The binder covered a patch of a cupin type-2 domain-containing protein from a Bacillota bacterium. This surface combined an N-terminal strand, a loop rich in histidine and proline, an exposed tryptophan and the C-terminal tail, with charged side chains around its edges. The binder was a 91-residue helical minibinder. All structures and outcomes here were computed rather than measured, with each verdict on binding drawn from an assessment of the modelled interface.

Target sequence: MSVKHINEMKEVVYNSNGAQAVHKKSMIGPWNGWEDYVMRFFEIEPGGYTPKHQHPWPQYMFVMEGDGLIDWGEQEEKLQFGHSIVVPDNALHQIKNVGDRPLRFICVVPPRGDL

Starting binder sequence: GEEELKKRAKELRKEYKEFKKEYKKLKERFKNSKGRAKKEMEQLSSFVILGAMGLDVLAQADVDFKEYKANNVALLLKESREIIKEVKKLQ

Structure prediction before any mutation:
């Protein structure tokens, strides 16, 4: 059993390979008893974005702060506090911060999806 | 320890380079493909991106759970080789 603040966690930074200004912390996963999933905290700086890609695992998200878009390829949807997102297996997606504040969200994937 | 993880990261980067080489050949060969072959090639193209992202993480000095993340890169590259085998059958 533990309580750990995100400030105690080391971040991964993505600034290439189709990503810009994306910060990630892997908070909960197999290493602390959640065998089947990893809970990640993401922060995307204004103007930043993830790659536009797909993968054979789902991801589940909840938006905590900021103004974003999720681009499904043929359509886009606005993201803001309170939105939950299901990205099914192999669904093309890209997340963009289109606001002037950090876009912050929780993202849950199976362990193999936490690269 | 730390030296073993650096060695493993170098090996994974070498493996990724071979995957990317193979992907580039298949991309040209299957550029006008449809159906199953097109879907498999789209997955390989995303794995090129994901593999590069995973390797960039392993190159960062101060990252939690590097061994776990290296395992994930290894799994991605294994799956990429399997997809390549399947694509080659679809000619």
């Amino acid at each position: 059993m533990s309580v750990k603040h995100i400030n105690e966690m080391k971040e991964v930074v993505y600034n290439s390979n189709g990503a810009q200004a994306v910060h990630k912390k892997s908070m909960i996963g197999p290493w602390n008893g959640w065998e089947d999933y990893v809970m990640r905290f993401f922060e995307i700086e204004p103007g930043g974005y993830t790659p536009k890609h797909q993968h054979p695992w789902p991801q589940y998200m909840f938006v905590m702060e900021g103004d974003g878009l999720i681009d499904w390829g043929e359509q886009e949807e606005k993201l803001q506090f309170g939105h939950s997102i299901v990205v099914p297996d192999n669904a093309l997606h890209q997340i963009k911060n289109v606001g002037d504040r950090p876009l912050r969200f929780i993202c849950v994937v199976p362990p193999r999806g936490d690269l | 320890g730390e030296e073993e993880l650096k060695k493993r990261a170098k090996e994974l980067r070498k493996e990724y380079k071979e995957f990317k080489k193979e992907y580039k050949k298949l991309k040209e060969r299957f550029k006008n493909s449809k159906g199953r072959a097109k879907k498999e090639m789209e997955q390989l193209s995303s794995f090129v991106i994901l593999g590069a992202m995973g390797l960039d993480v392993l190159a960062q000095a101060d990252v939690d759970f590097k061994e776990y993340k290296a395992n994930n890169v290894a799994l991605l590259l294994k799956e990429s080789r399997e997809i390549i085998k399947e694509v080659k059958k679809l000619q």

In the starting model, the binder's helix 2 ran from the target's P51–W57 loop to its V12–N17 segment. A binder loop then passed the target's K10 and W31, and helix 3 lay against the tail, P111–L115. A script chose the substitutions, and each trial was built on and compared with the best design so far, called the working design.

Trial 1 tested D62H, and predicted affinity decreased. D62, in the binder's loop, had packed against the target's K10 and formed a salt bridge with it. Histidine, usually uncharged, only grazed that lysine, and the binder's nearby D64 lost its hold on K10 too. The weakened attachment at this edge probably accounted for the decline.

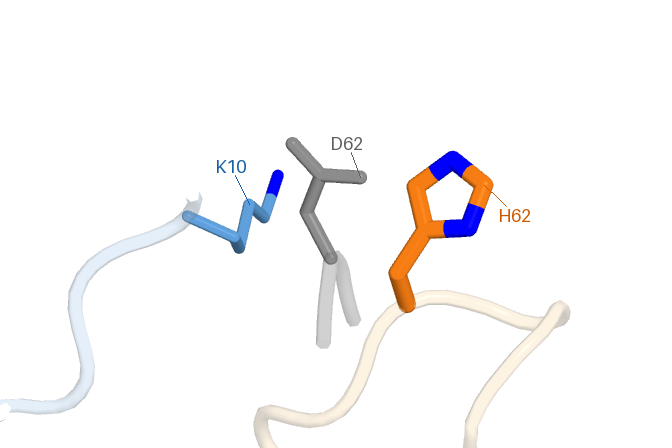
D62H beside target K10, with the old binder laid onto the new pose, the old side chain in gray, the new one in orange and target residues in blue. These views use one predicted model apiece and draw its polar contacts as dashes; the description keeps to bonds found in a majority of the models.

Trial 2, S46I+F65H, gave a much poorer predicted binder. S46 in helix 2 had hydrogen-bonded to the backbone of the target's Q54, while F65 in the loop had rested on the target's W31. Isoleucine has no hydroxyl to make such a bond, and histidine offers less hydrophobic surface than phenylalanine. The variant could not be placed reliably on the target, so its contacts were unknown and neither substitution could be singled out.

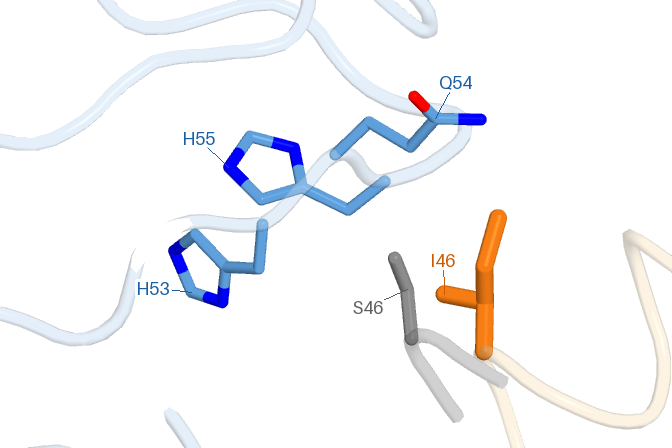
S46I with target H53, Q54 and H55.

With E42D+D62I in trial 3, the modelled interaction got weaker. Position 42 in helix 2 hardly reached the target's Q54 with either acid. I62 still packed against the target's K10 but could not form the salt bridge. As in trial 1, the missing charge was a plausible cause, although it was not tested alone here.

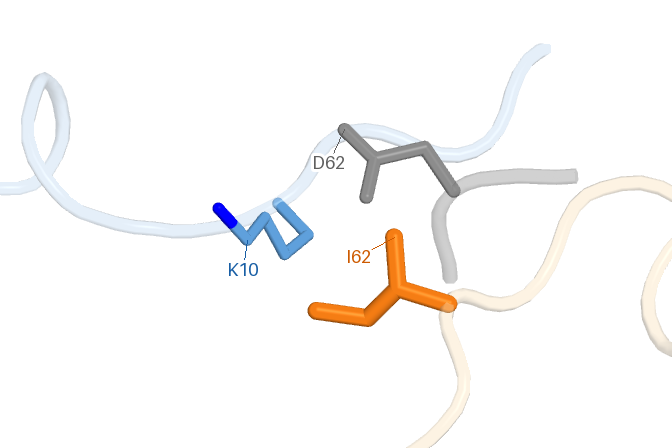
D62I beside target K10, with the old binder laid onto the new pose.

In trial 4, F65L underperformed in silico. Leucine made no consistent contact with the target, whereas phenylalanine had reached its W31. The binder's D56 and Q60 also lost hydrogen bonds to the target's S16 and V13. Hydrophobicity alone was apparently insufficient at this loop position, which seemed to need enough reach to meet the tryptophan.

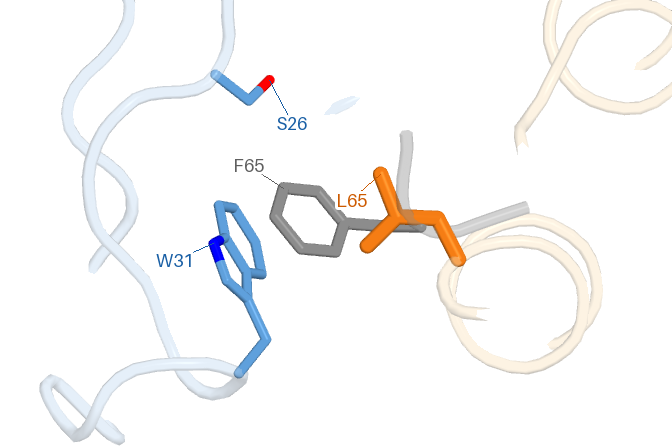
F65L with target S26 and W31.

Trial 5 introduced G54Y, and predicted affinity decreased sharply. The glycine in helix 2 had only brushed the target's L115. Tyrosine packed against that leucine and hydrogen-bonded to the backbone of the target's R112, while the binder's V63 and D64 lost contact with the target's V12 and K10. The new contacts did not explain the outcome, but a large ring wedged against the tail may have kept the helix from sitting properly.

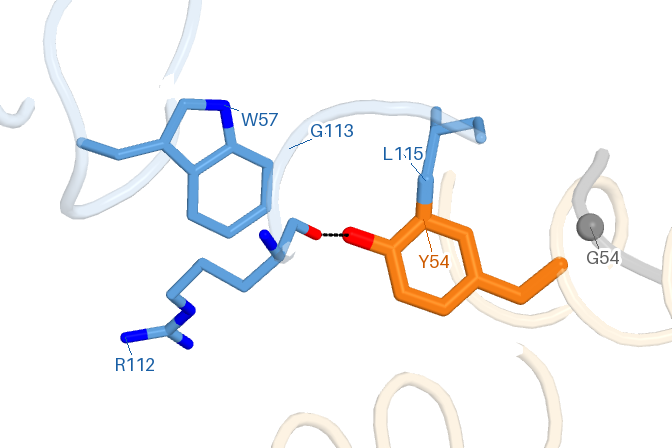
G54Y among target W57, R112, G113 and L115.

The L50V variant of trial 6 was expected to be a weaker binder. L50 in helix 2 nestled among the target's H53, W57 and L115, and valine touched the same three residues. Being one carbon smaller, it probably filled the hollow between them less completely. The starting design remained the working design.

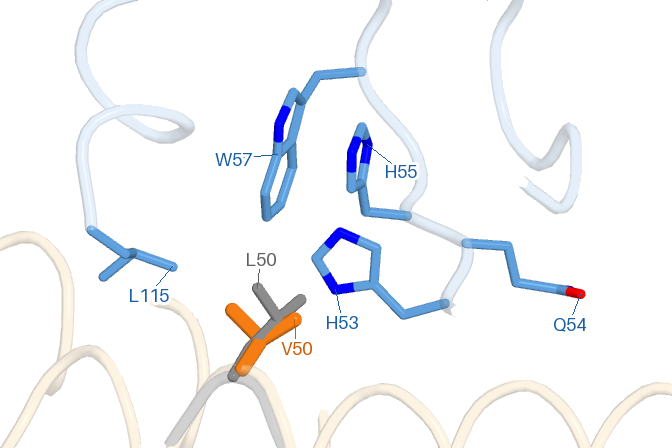
L50V with target H53, Q54, H55, W57 and L115.

Trial 7 tested F65R, and predicted affinity increased. Arginine kept the packing against the target's W31 and added a hydrogen bond to the backbone of its S26. A long side chain with a flat, positive tip suits a tryptophan ring and can also donate hydrogen bonds, which likely explained the gain. In helix 3, Y68 gained a hydrogen bond to the target's D114, and L76 met its L115. The binder's V63 contact and D64 hydrogen bond disappeared, as in several earlier trials, so those two were apparently dispensable. F65R was carried forward.

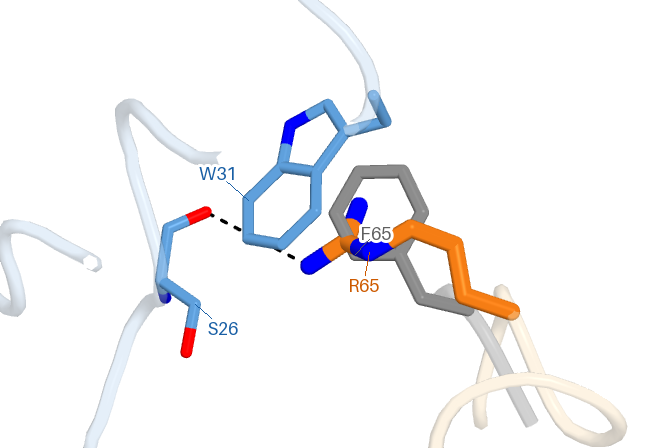
F65R with target S26 and W31.

In trial 8, F47P+L50F made the modelled interaction far weaker. The binder's F47 had packed on the target's P56, and proline gave up that contact while putting a helix-disrupting residue into helix 2. F50 retained all of leucine's partners and added the target's H55, but the binder's S46 stopped packing against the target's Q54. A distorted helix, an overfilled hollow or both could have been responsible.

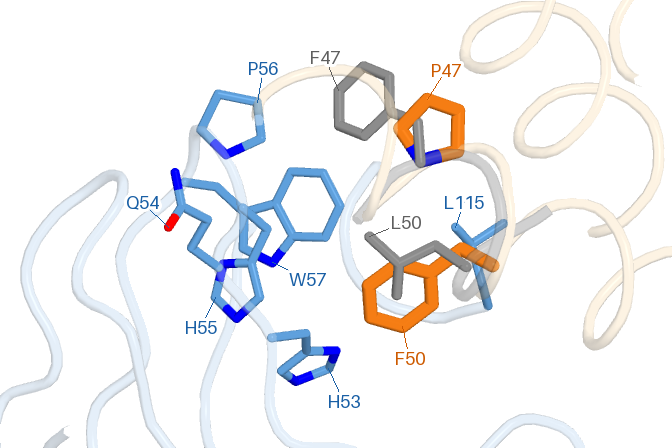
F47P+L50F with target H53, Q54, H55, P56, W57 and L115.

Trial 9 combined L50A+R65K and underperformed badly in silico. Lysine preserved arginine's contacts with the target's S26 and W31. Alanine, however, lost the target's H53 and W57 and scarcely reached L115, and the binder's D56 lost its hydrogen bonds to the target's S16 and N17. Given the valine result, the emptied hollow was the likelier cause, though the lysine may have contributed.

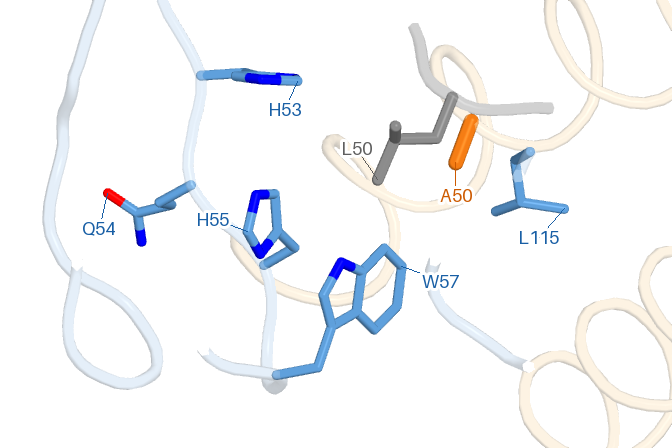
L50A with target H53, Q54, H55, W57 and L115.

A52S+L76N, in trial 10, was a poorer predicted binder. In helix 2, serine replaced alanine's packing against the target's N17 with a hydrogen bond. In helix 3, the polar asparagine largely withdrew from the target's L115, where leucine had made a hydrophobic contact. The binder's Q60 also lost its bond to the target's V13 backbone. The added hydrogen bond seemed too little to offset these losses.

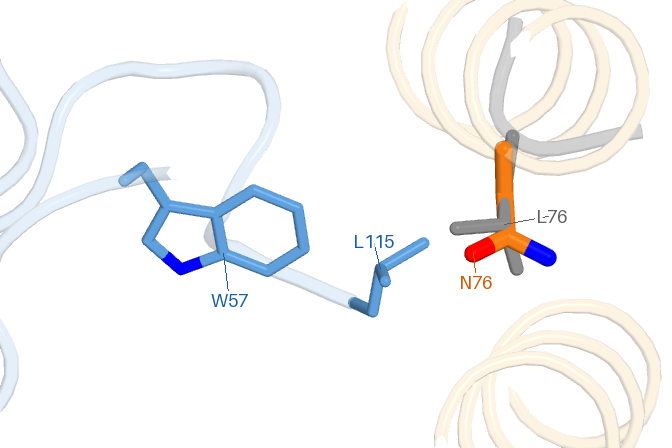
L76N with target W57 and L115.

Predicted affinity decreased with D64Y+K69T in trial 11. The binder's D64 had lain against the target's K10, and its K69 in helix 3 had only a marginal contact with the target's V12 in this working design. Neither replacement engaged the target consistently, and the binder's D62 lost both its packing and its salt bridge with K10. Removing an acid near that lysine may have loosened the loop, but the two substitutions were not separated.

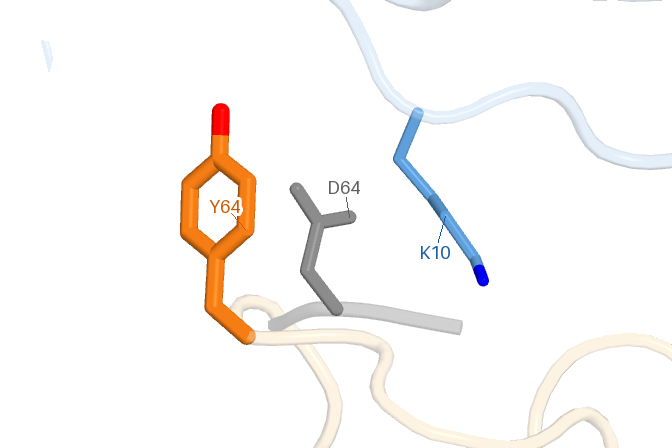
D64Y beside target K10.

Trial 12, Q43K+E79R, was expected to be a much weaker binder. Q43 in helix 2 had packed on the target's P56, whereas lysine only skimmed its Q54 and N90. E79 in helix 3 had formed a salt bridge with the target's R112, and arginine abandoned that partner, making just a faint contact with P56. Reversing the charge opposite R112 was a likely cost, possibly compounded by the lost glutamine contact.

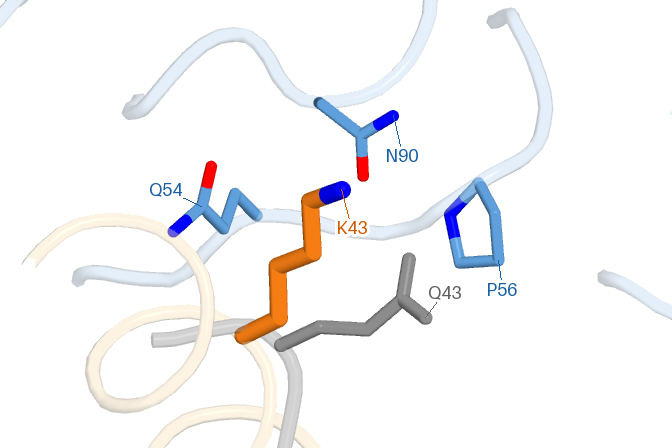
Q43K with target Q54, P56 and N90.

In trial 13, A52G+V57A made the modelled interaction stronger. Both substitutions shrank side chains in helix 2. G52 hydrogen-bonded through its backbone to the target's N17, and A57 still packed against the target's V12 and Y14. The binder's Q60 gained packing on V12, and its K69 bonded to the target's D114 backbone. The smaller residues may have let the helix settle closer, although neither could be credited alone. The gain came even though the D62 salt bridge was lost and K69 again lay near the target's like-charged K24. Both substitutions joined F65R in the working design.

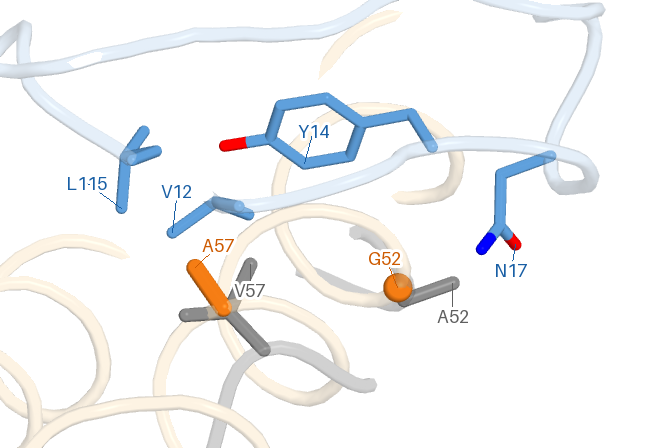
A52G+V57A with target V12, Y14, N17 and L115.

Trial 14 tested L50N+N72D, and predicted affinity decreased steeply. N50 hydrogen-bonded to the target's H53 but gave up leucine's packing in the hollow. N72 in helix 3 had bonded to the backbone of the target's P111 and D114. Aspartate cannot donate hydrogen bonds as that amide did, and it brought a negative charge near D114. It made only glancing contacts with the tail, and the binder's Y68 lost both its hydrogen bonds there. Either substitution could have done substantial damage.

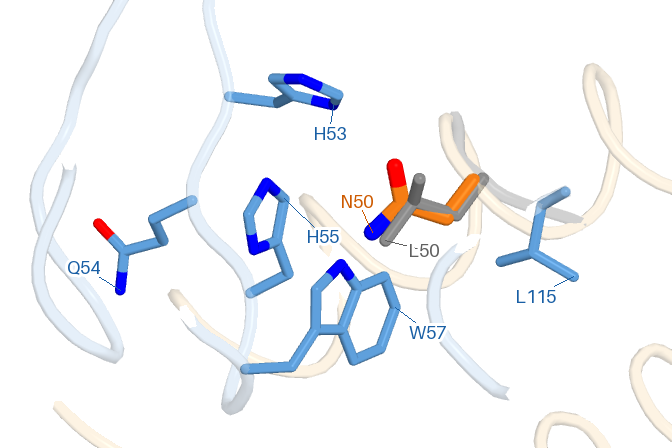
L50N with target H53, Q54, H55, W57 and L115.

With L50I in trial 15, predicted affinity was essentially unchanged. Isoleucine kept the target's W57 and L115 and touched H55 in place of H53. Set beside valine, this suggested that the hollow needed about leucine's hydrophobic volume but tolerated different branching. The working design kept L50.

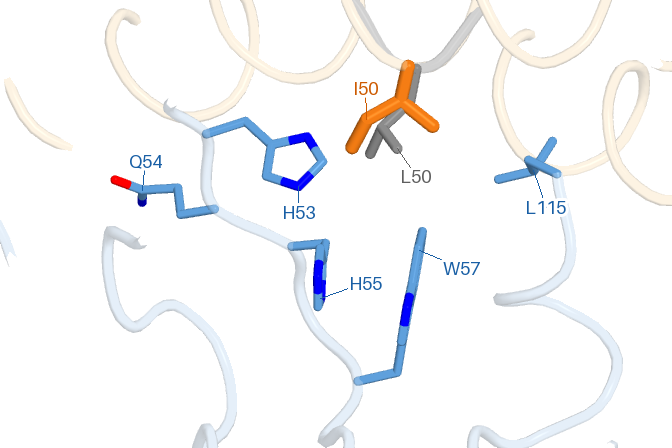
L50I with target H53, Q54, H55, W57 and L115.

Trial 16, G54L+A57I, produced a far poorer predicted binder. Both substitutions added bulk to helix 2, where G54 had sat close to the target's L115 and A57 had met its V12 and Y14. No dependable binding pose emerged, so the new contacts could not be read. Crowding was a reasonable guess, consistent with G54Y.

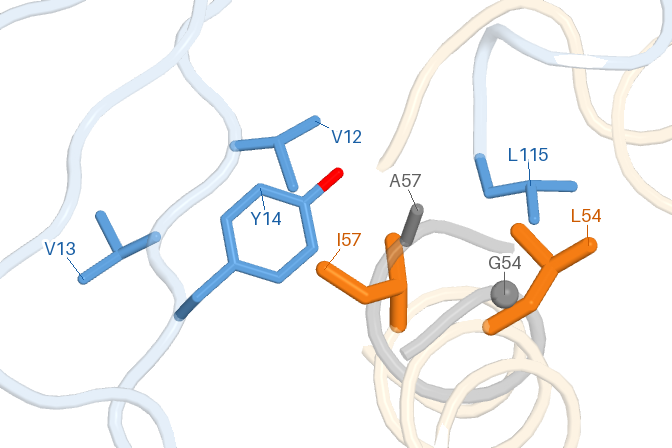
G54L+A57I with target V12, V13, Y14 and L115.

The best design overall came from trial 13 and carried A52G+V57A+F65R. It was expected to be a much stronger binder than the start, and its interface was modelled with confidence. In that model R65 still packed on the target's W31, though its bond to S26 was no longer evident.

Final binder sequence: GEEELKKRAKELRKEYKEFKKEYKKLKERFKNSKGRAKKEMEQLSSFVILGGMGLDALAQADVDRKEYKANNVALLLKESREIIKEVKKLQ

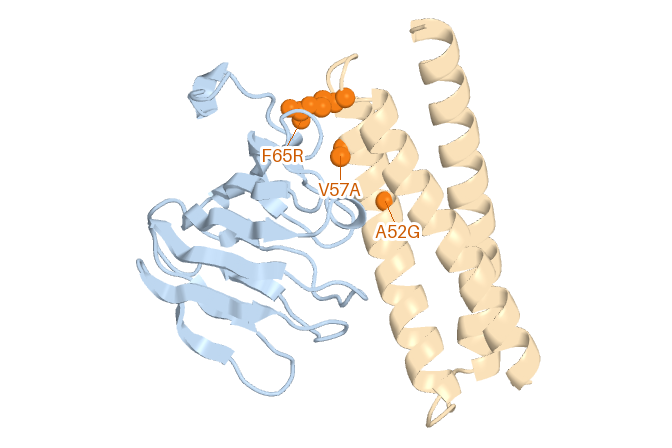
The final complex, with the target in pale blue, the binder in pale orange and the side chains that differ from the start as orange spheres.

For this target, the predictions favored leucine or isoleucine at binder position 50, filling the hollow by the target's W57 and L115, and arginine at 65 against its W31. They favored a low profile along helix 2, with glycine at 54 and the pairing of glycine at 52 with alanine at 57. An acid at 62 near the target's K10 was preferred, although its salt bridge did not persist.

Less direct evidence, from paired substitutions, supported keeping the binder's S46 and F47 against the target's Q54 and P56. The same applied along the target's tail to the binder's N72 as a hydrogen-bond donor, L76 as a hydrophobic partner for L115 and E79 as the counter-charge to R112. The binder's M53, D56, Q60 and Y68 also carried the modelled interface but were never varied. The predictions argued against bulk at 54, a small or polar residue at 50, leucine at 65 and, more tentatively, proline within helix 2 or a positive charge facing the target's R112.